Researcher: Which surface of the target does this binder cover?

Modeller: The target is a YbgC/FadM family acyl-CoA thioesterase from Gammaproteobacteria, an enzyme type that cleaves acyl-CoA thioesters. The starting binder, a 94-residue minibinder, lays its first helix across a mostly nonpolar patch where some of the target's backbone is open to hydrogen bonds. Its N-terminal loop reaches a proline-containing loop near the target's C-terminal end, and its second helix approaches the target's N-terminal segment. Everything here, the structures and the verdicts on binding alike, is computed from predicted interfaces; none of it has been measured.

Researcher: These are the two starting sequences.

Target: MSTGPEASPHCSRIKVRGYHLDLYGHVNNARYLEFLEEARWAWFESGGELDRLAQRGLGFAIVRIDISYRRPAFMGEELEIRTALARIGRASGTLRQEVVLAPEPAVRIAGADVTFCITDIAGGRALAFDAGLLTLLGLPPAADGRRSDADDAGA

Starting binder: GYYPNYADFEKFGPAYNELIIFVINLFAMIKSQGKDLSEEEIEKLVDKRIEKFVEELKNDEDEELREVAEENEEELKEVIKEAFEEKYKKYLNQ

A model of the two together, with the target as the first chain:
Amino acid sequence: MSTGPEASPHCSRIKVRGYHLDLYGHVNNARYLEFLEEARWAWFESGGELDRLAQRGLGFAIVRIDISYRRPAFMGEELEIRTALARIGRASGTLRQEVVLAPEPAVRIAGADVTFCITDIAGGRALAFDAGLLTLLGLPPAADGRRSDADDAGA
Amino acid sequence: GYYPNYADFEKFGPAYNELIIFVINLFAMIKSQGKDLSEEEIEKLVDKRIEKFVEELKNDEDEELREVAEENEEELKEVIKEAFEEKYKKYLNQ
Repeated sequence: MSTGPEASPHCSRIKVRGYHLDLYGHVNNARYLEFLEEARWAWFESGGELDRLAQRGLGFAIVRIDISYRRPAFMGEELEIRTALARIGRASGTLRQEVVLAPEPAVRIAGADVTFCITDIAGGRALAFDAGLLTLLGLPPAADGRRSDADDAGA
Repeated sequence: GYYPNYADFEKFGPAYNELIIFVINLFAMIKSQGKDLSEEEIEKLVDKRIEKFVEELKNDEDEELREVAEENEEELKEVIKEAFEEKYKKYLNQ
């Protein structure tokens, strides 16, 4: 566990309201996905990545969410959504998101690994994270990343 | 997009990406949580989180990461803090 929301989390807050609840009086499971999505937008907006990608006709696409529900949340509870970058791969990245009880953060409500990629807005395939795309994401481009033989046809 | 000069991280080889990811996450944390903190309070929070991160590397399941952290603990803390401060100072001056 080299990285996670507890290590260096971006935090956002939401209070549970009646319209979040299901028939049983606790937050509907699908609502957590919406809470996680809003927290991701807050992160991306603060960094400017959304605007830079949009100018190039690109956007974030979520390809997988692996979520676990640990404890229900109830009316009037204040939740803290923690978001951290966990991994950057060749064509995807992973965010770790945790939902905790804000006054008692040791109380874990839900947790998720969220895999994203970058694609064109028309819904094309995931783009490789080359130097240009990394720069748009606010990451350093590789130092002169060209191979000496540019015709490596292995791909 | 602006990013700090991460060249100083290259000598830590196997940990290079982990260091960059940590600085990105640390900066995101400070932007979300630091609005009501003084600069002294931010510095203390940053120092505490850097120390915790290096301890986590020393206990990482990857032996290469553990070795880098064990052999370079104090220098890692220094270069991480420098990279964060460069990014944060640029952010404040916009």

Researcher: The first change is I21V. I21 is on helix 1 and rests against the target's L85. What does trimming it do?

Modeller: It brings a predicted loss, so the baseline stays as it is. The model settles on no dependable placement for V21, so its contacts can't be read. Valine is smaller than isoleucine, and may simply fill the space beside L85 less well.

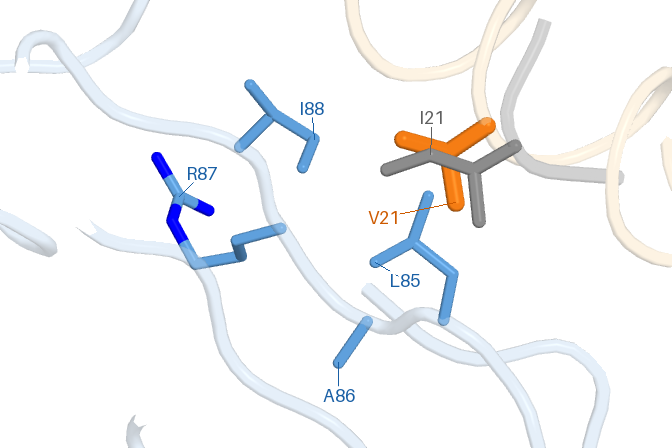
Close-up of I21V near the target's L85, A86, R87 and I88, with the old side chain gray, the new one orange and the target's residues blue. Dashes in these pictures mark polar contacts in a single prediction; the description keeps to bonds found in a majority of the models.

Researcher: Now M29A/E56M. M29, on helix 1, sits against the target's S8 and P9, while E56, on helix 2, only grazes the target's A7. Does the pair matter?

Modeller: Predicted affinity is about level with the baseline, which is kept. A29 still touches the target's P9 but loses S8, and M56 has no lasting contact. Neither original side chain looks critical, though with two changes at once a small gain could hide a small loss.

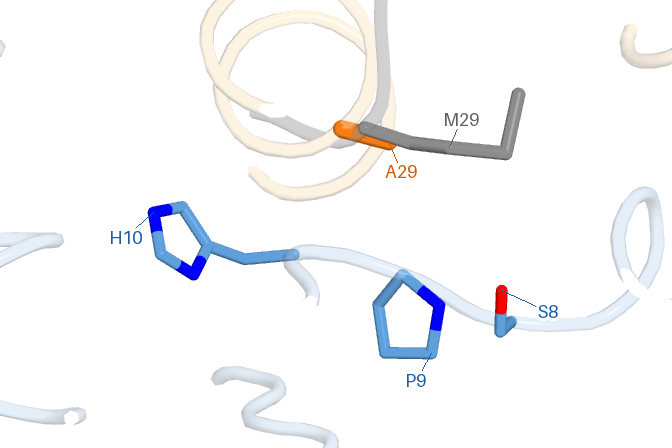
Close-up of M29A beside the target's S8, P9 and H10.

Researcher: What about A28H? A28 is in the middle of helix 1, against the target's H10 and W43.

Modeller: The modelled interaction gets stronger, and H28 joins the baseline. The new side chain lies against the target's W43, hydrogen-bonds to that residue's backbone, and also bonds with the target's S46 and E49. The binder shifts in its pose: I24 gains contact with W43, while K31 loses a bond to the S46 side chain and Q33 its contact with C11. Histidine is both aromatic and polar, so it can probably use the tryptophan and the polar groups around it, where alanine offers only a methyl group.

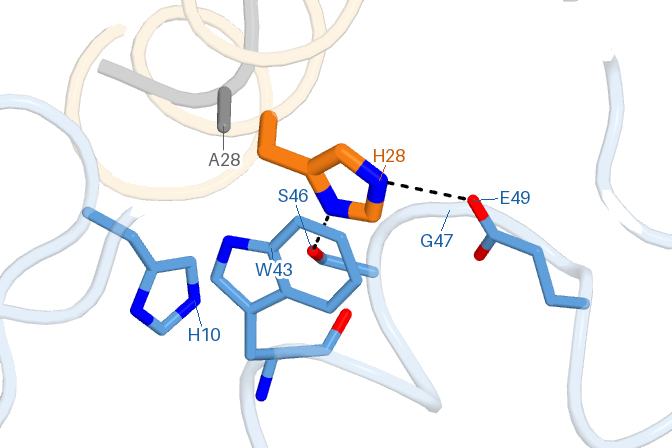
Close-up of A28H among the target's H10, W43, S46, G47 and E49.

Researcher: On helix 2, R49L replaces an arginine that touches the target's E6 and hydrogen-bonds to its backbone. Can a nonpolar residue stand in?

Modeller: This change is predicted to diminish binding, and R49 stays. L49 rests on the target's A7 instead. Elsewhere, Y3 loses its contacts with the target's T135, G138 and L139, while Y16 and M29 pick up new ones. A likely factor is that leucine's side chain cannot form the hydrogen bond that arginine made.

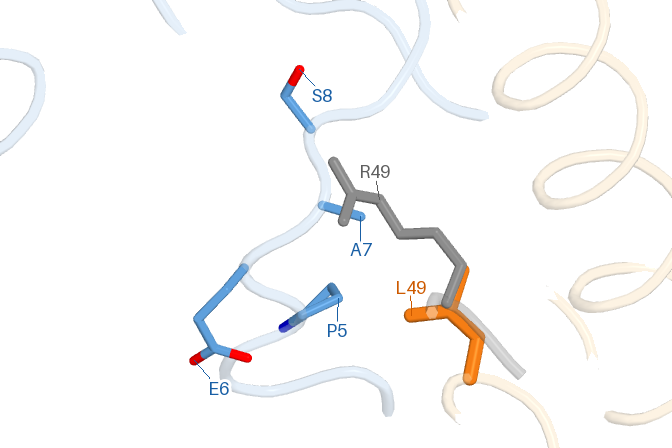
Close-up of R49L near the target's P5, E6, A7 and S8.

Researcher: M29F/Q33E changes two helix 1 positions. M29 lies against the target's S8 and P9, and Q33 hydrogen-bonds to the backbone of P9. How does the pair fare?

Modeller: It gives a predicted gain, and both changes enter the baseline. F29 keeps the contacts with S8 and P9. E33 gives up the bond to P9, touches the target's C11 and forms a salt bridge with R13, although the target's E80, also negative, is close by. The attraction between E33 and R13 may well help, but the two changes were never separated, so neither can take the credit.

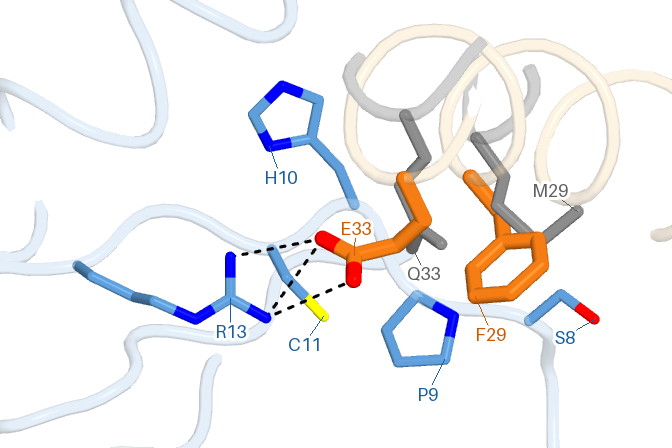
Close-up of M29F and Q33E with the target's S8, P9, H10, C11 and R13.

Researcher: Y16H/H28A is another pair on helix 1. Y16 only brushes the target's P140. H28 touches H10 and W43, and hydrogen-bonds to S46 and to the backbone of W43. What follows?

Modeller: Predicted affinity is far lower, and the baseline holds. H16 makes no steady contact, and A28 still touches H10 and W43 but has none of the hydrogen bonds. Losing those polar contacts probably hurts, yet this round cannot say how much of the drop belongs to either position.

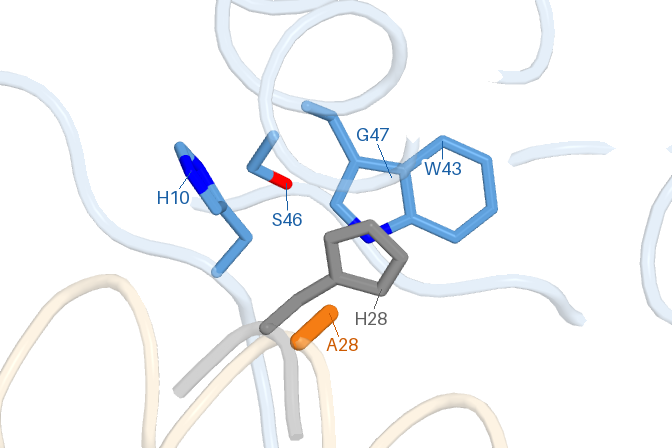
Close-up of H28A beside the target's H10, W43, S46 and G47.

Researcher: K89E reverses a charge on helix 3, at a residue with no steady target contact. Does the model notice?

Modeller: Hardly: the predicted result is about the same, and K89 stays in the baseline. E89 is just as far from the target. A side chain this remote has no direct way to shape the interface, which fits the flat result.

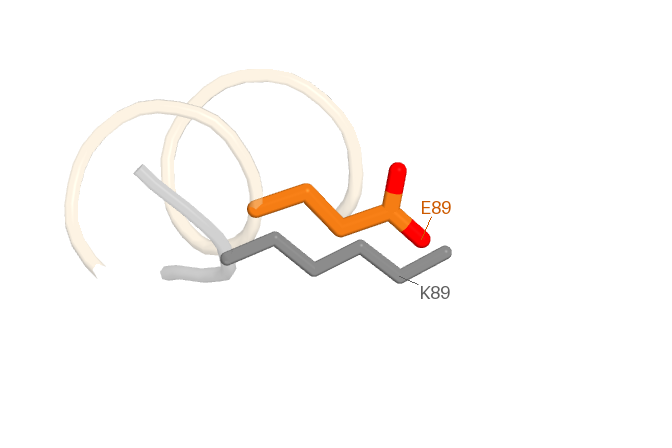
Close-up of K89E, with no target residue near enough to be drawn.

Researcher: N25I goes back to helix 1. N25 touches the target's A84 and L85 and hydrogen-bonds to the backbone of L85. With so much nonpolar surface around, would isoleucine fit?

Modeller: The modelled interaction becomes much weaker, so N25 remains. No reliable pose emerges for I25, and its contacts are therefore unknown. Isoleucine's side chain cannot hydrogen-bond, so the link to L85's backbone would be lost, and that is the likeliest reason.

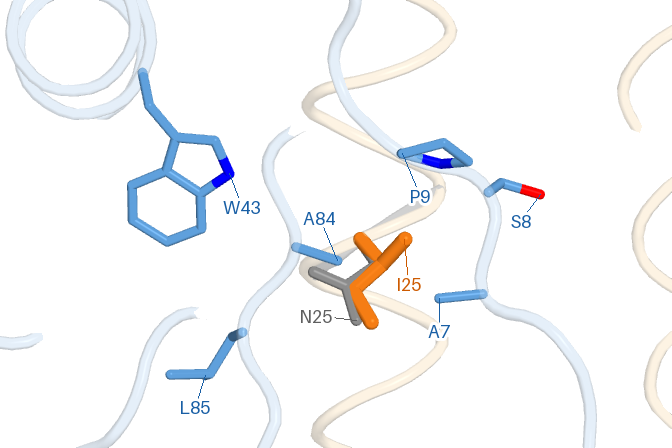
Close-up of N25I, laid onto the earlier design's pose, near the target's A7, S8, P9, W43, A84 and L85.

Researcher: K44E swaps a positive charge for a negative one on helix 2. K44 has no steady target contact. Is it another neutral site?

Modeller: No, this one is predicted to boost binding, and E44 joins the baseline. E44 doesn't touch the target either. The only new contact is elsewhere on helix 2, where K52 now meets the target's A7. That is little to go on, and the contacts do not really explain the gain.

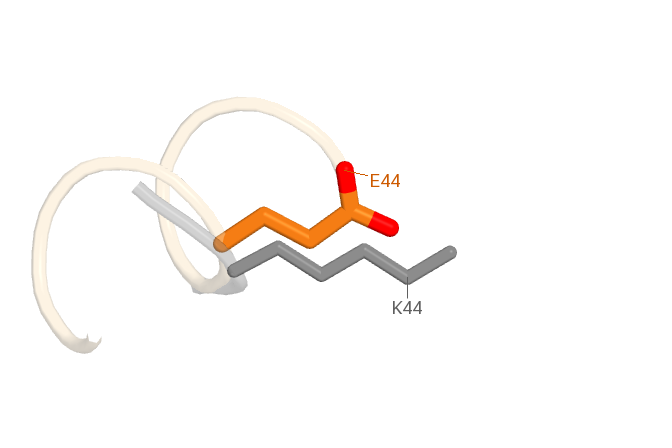
Close-up of K44E, with no target residue near enough to be drawn.

Researcher: Y16H now comes alone. In the current baseline, Y16 on helix 1 grazes the target's P140 and P141. What does it do without a partner change?

Modeller: It produces a large predicted loss by itself, and the baseline is unchanged. H16 has no steady contact, and Y2, in the N-terminal loop, drops its contacts with the target's R52, T135 and L136. So this change is damaging even with H28 in place. Histidine is smaller and more polar than tyrosine, which may unsettle the end of the binder that holds Y2.

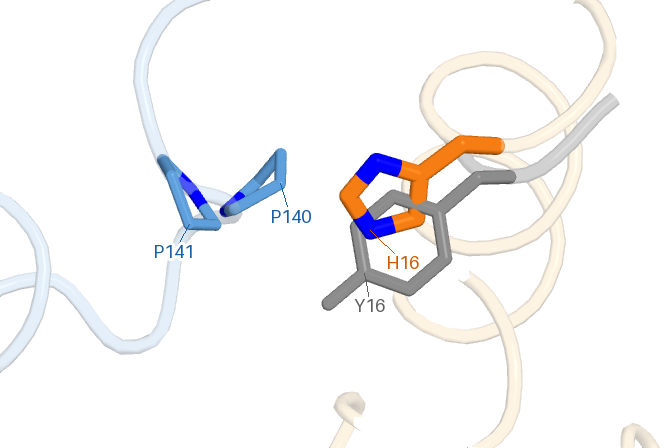
Close-up of Y16H near the target's P140 and P141.

Researcher: D8E/K31R makes two like-for-like swaps. D8, in the N-terminal loop, has no steady contact. K31, on helix 1, touches the target's S46 and hydrogen-bonds to its backbone.

Modeller: The prediction barely moves, and D8 and K31 are retained. E8 stays clear of the target, while R31 repeats both of lysine's interactions with S46. Each swap preserves its charge, which probably explains why so little happens.

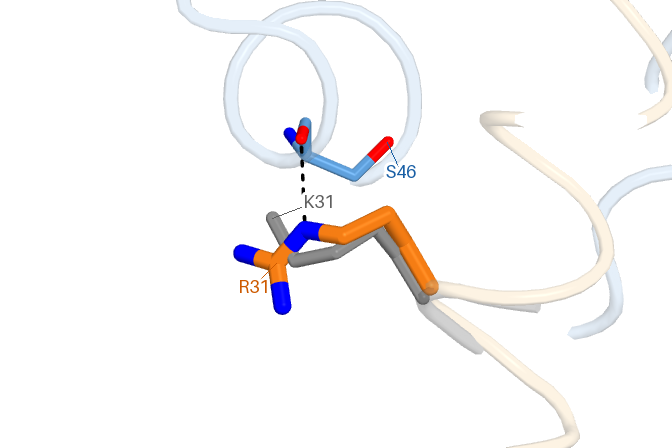
Close-up of K31R at the target's S46.

Researcher: I20M exchanges one nonpolar side chain for another on helix 1. I20 rests against the target's P140. Is that a safe substitution?

Modeller: Not according to the model, which predicts a steep loss, so I20 stays. M20 still touches P140, and Y16 even gains contacts with the target's P141 and A143. But Y2 again loses R52, T135 and L136. The damage seems to come less from position 20's own contact than from the loop contacts that vanish with the change.

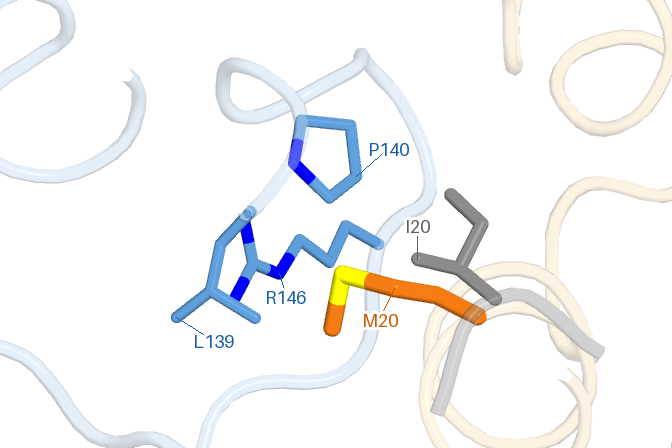
Close-up of I20M with the target's L139, P140 and R146.

Researcher: L57Q puts a polar side chain on helix 2, where L57 has no steady target contact. Should that be harmless?

Modeller: It is predicted to weaken binding, and the baseline keeps L57. Q57 does not reach the target either, but F27 loses its contact with the target's G47, and K52 loses A7. L57 may help hold the binder's own helices together, a job that a polar glutamine would do less well.

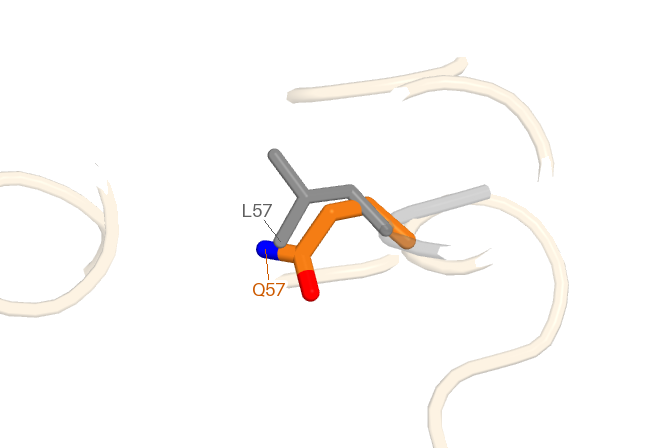
Close-up of L57Q, with no target residue near enough to be drawn.

Researcher: Y3G strips a side chain from the N-terminal loop. Y3 lies against the target's T135, G138, L139 and P140. How much does the ring matter?

Modeller: Enough for a clear predicted loss, so Y3 is kept. G3 has only a faint contact with G138. I24 also loses L139, F27 loses G47, and H28 loses its bond to E49, while new contacts by Y16 with P140 and H28 with S46 do not make up for it. Glycine has no side chain to replace tyrosine's broad aromatic surface.

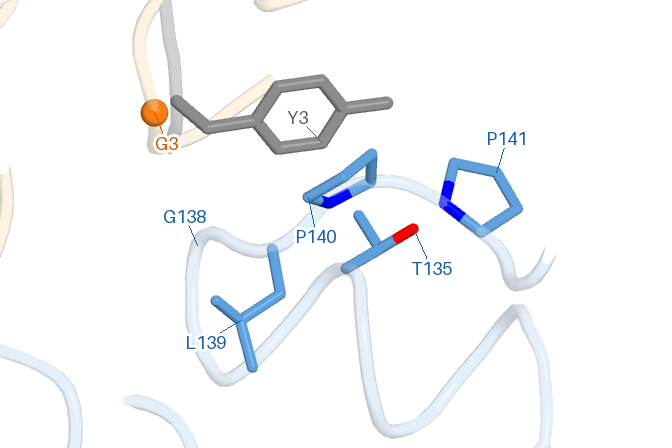
Close-up of Y3G near the target's T135, G138, L139, P140 and P141.

Researcher: I20Q returns to the helix 1 residue that rests on the target's P140, this time with a polar replacement. What happens?

Modeller: Predicted affinity again falls a long way, and I20 stays. Q20 keeps its contact with P140, and Y2 loses the same three partners as it did with I20M. Polarity can't be the whole story, since methionine, which is nonpolar, fared badly too. What the two share is the lost Y2 contacts.

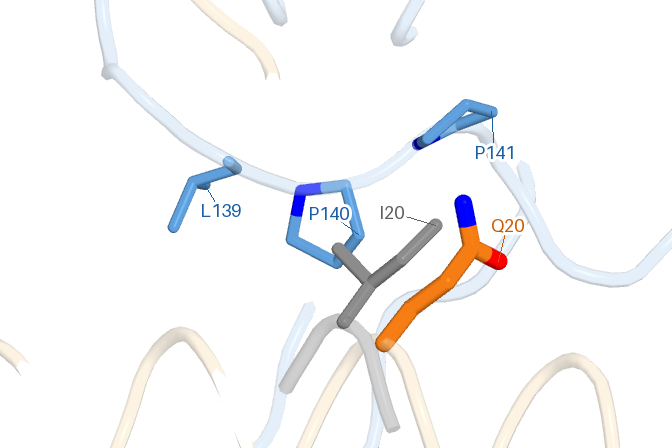
Close-up of I20Q with the target's L139, P140 and P141.

Researcher: Y2N/N25E alters two contact residues. Y2, in the loop, touches the target's R52, T135 and L136. N25, on helix 1, touches A84 and L85 and hydrogen-bonds to L85's backbone.

Modeller: The result is a severe predicted loss, and the baseline stands. Neither new residue gets a trustworthy pose. Asparagine lacks tyrosine's aromatic ring, and glutamate brings a negative charge where N25 was neutral; either could contribute, but the round does not separate them.

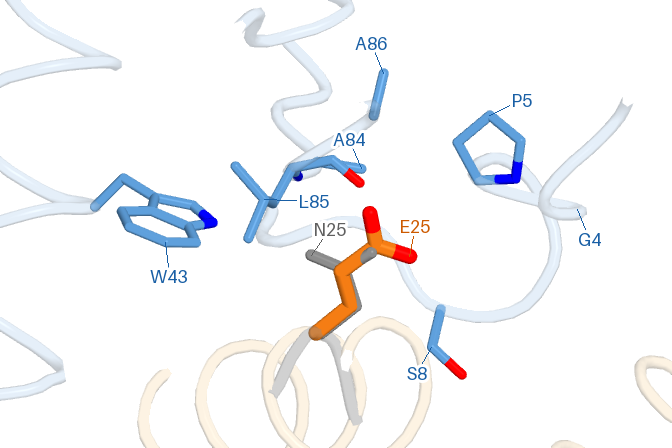
Close-up of N25E, laid onto the earlier design's pose, near the target's G4, P5, S8, W43, A84, L85 and A86.

Researcher: Which design comes out best overall?

Modeller: The baseline as it now stands, which carries A28H/M29F/Q33E/K44E. Its predicted affinity is far higher than the starting design's, and its interface is modelled with confidence.

Final binder: GYYPNYADFEKFGPAYNELIIFVINLFHFIKSEGKDLSEEEIEELVDKRIEKFVEELKNDEDEELREVAEENEEELKEVIKEAFEEKYKKYLNQ

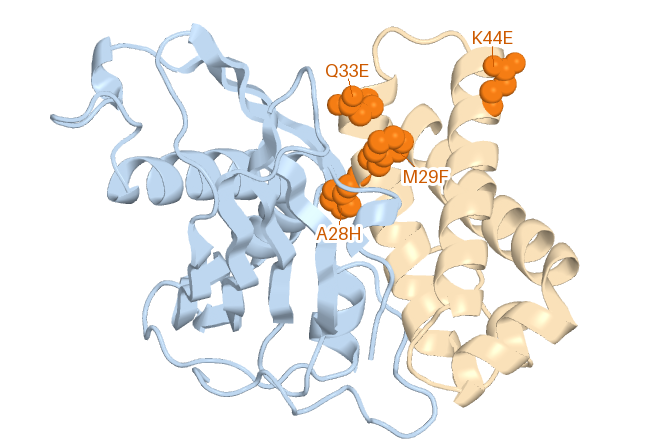
The whole final complex, with the target pale blue, the binder pale orange, and the side chains that differ from the start shown as orange spheres.

Researcher: So what does this target want from a binder?

Modeller: The predictions favor a first helix that is nonpolar at its contact points but carries polar groups at a few exact places. Position 21 does best with isoleucine against the target's L85, and position 20 with isoleucine against P140; methionine and glutamine both fail there. Position 25 calls for asparagine, which bonds to L85's backbone. Isoleucine fails there, and glutamate failed alongside Y2N. Position 28 favors histidine, which meets W43 and the polar groups near it.

Position 29 seems more forgiving, since alanine made little difference alongside E56M, and phenylalanine came with a gain alongside Q33E. An acid at position 33 can pair with the target's R13, but its own share of that gain is unproven. At position 31, a positive side chain that reaches S46 appears to be enough.

The N-terminal loop needs aromatic side chains. Y3 covers the stretch from T135 to P140, and Y2 reaches R52, T135 and L136. Y2's contacts disappear in three of the steepest predicted losses, so Y16 and I20 are best left alone. On helix 2, arginine at position 49 is favored for its hydrogen bond to the target's N-terminal segment.

Distance from the target is no guarantee of safety: K89E changes nothing much, L57Q hurts and K44E helps, the last for reasons the contacts don't show. The things to avoid are shrinking the side chains that fill the nonpolar patch, removing the side chains that bond to the target's backbone, and disturbing residues that seem to hold the loop in place.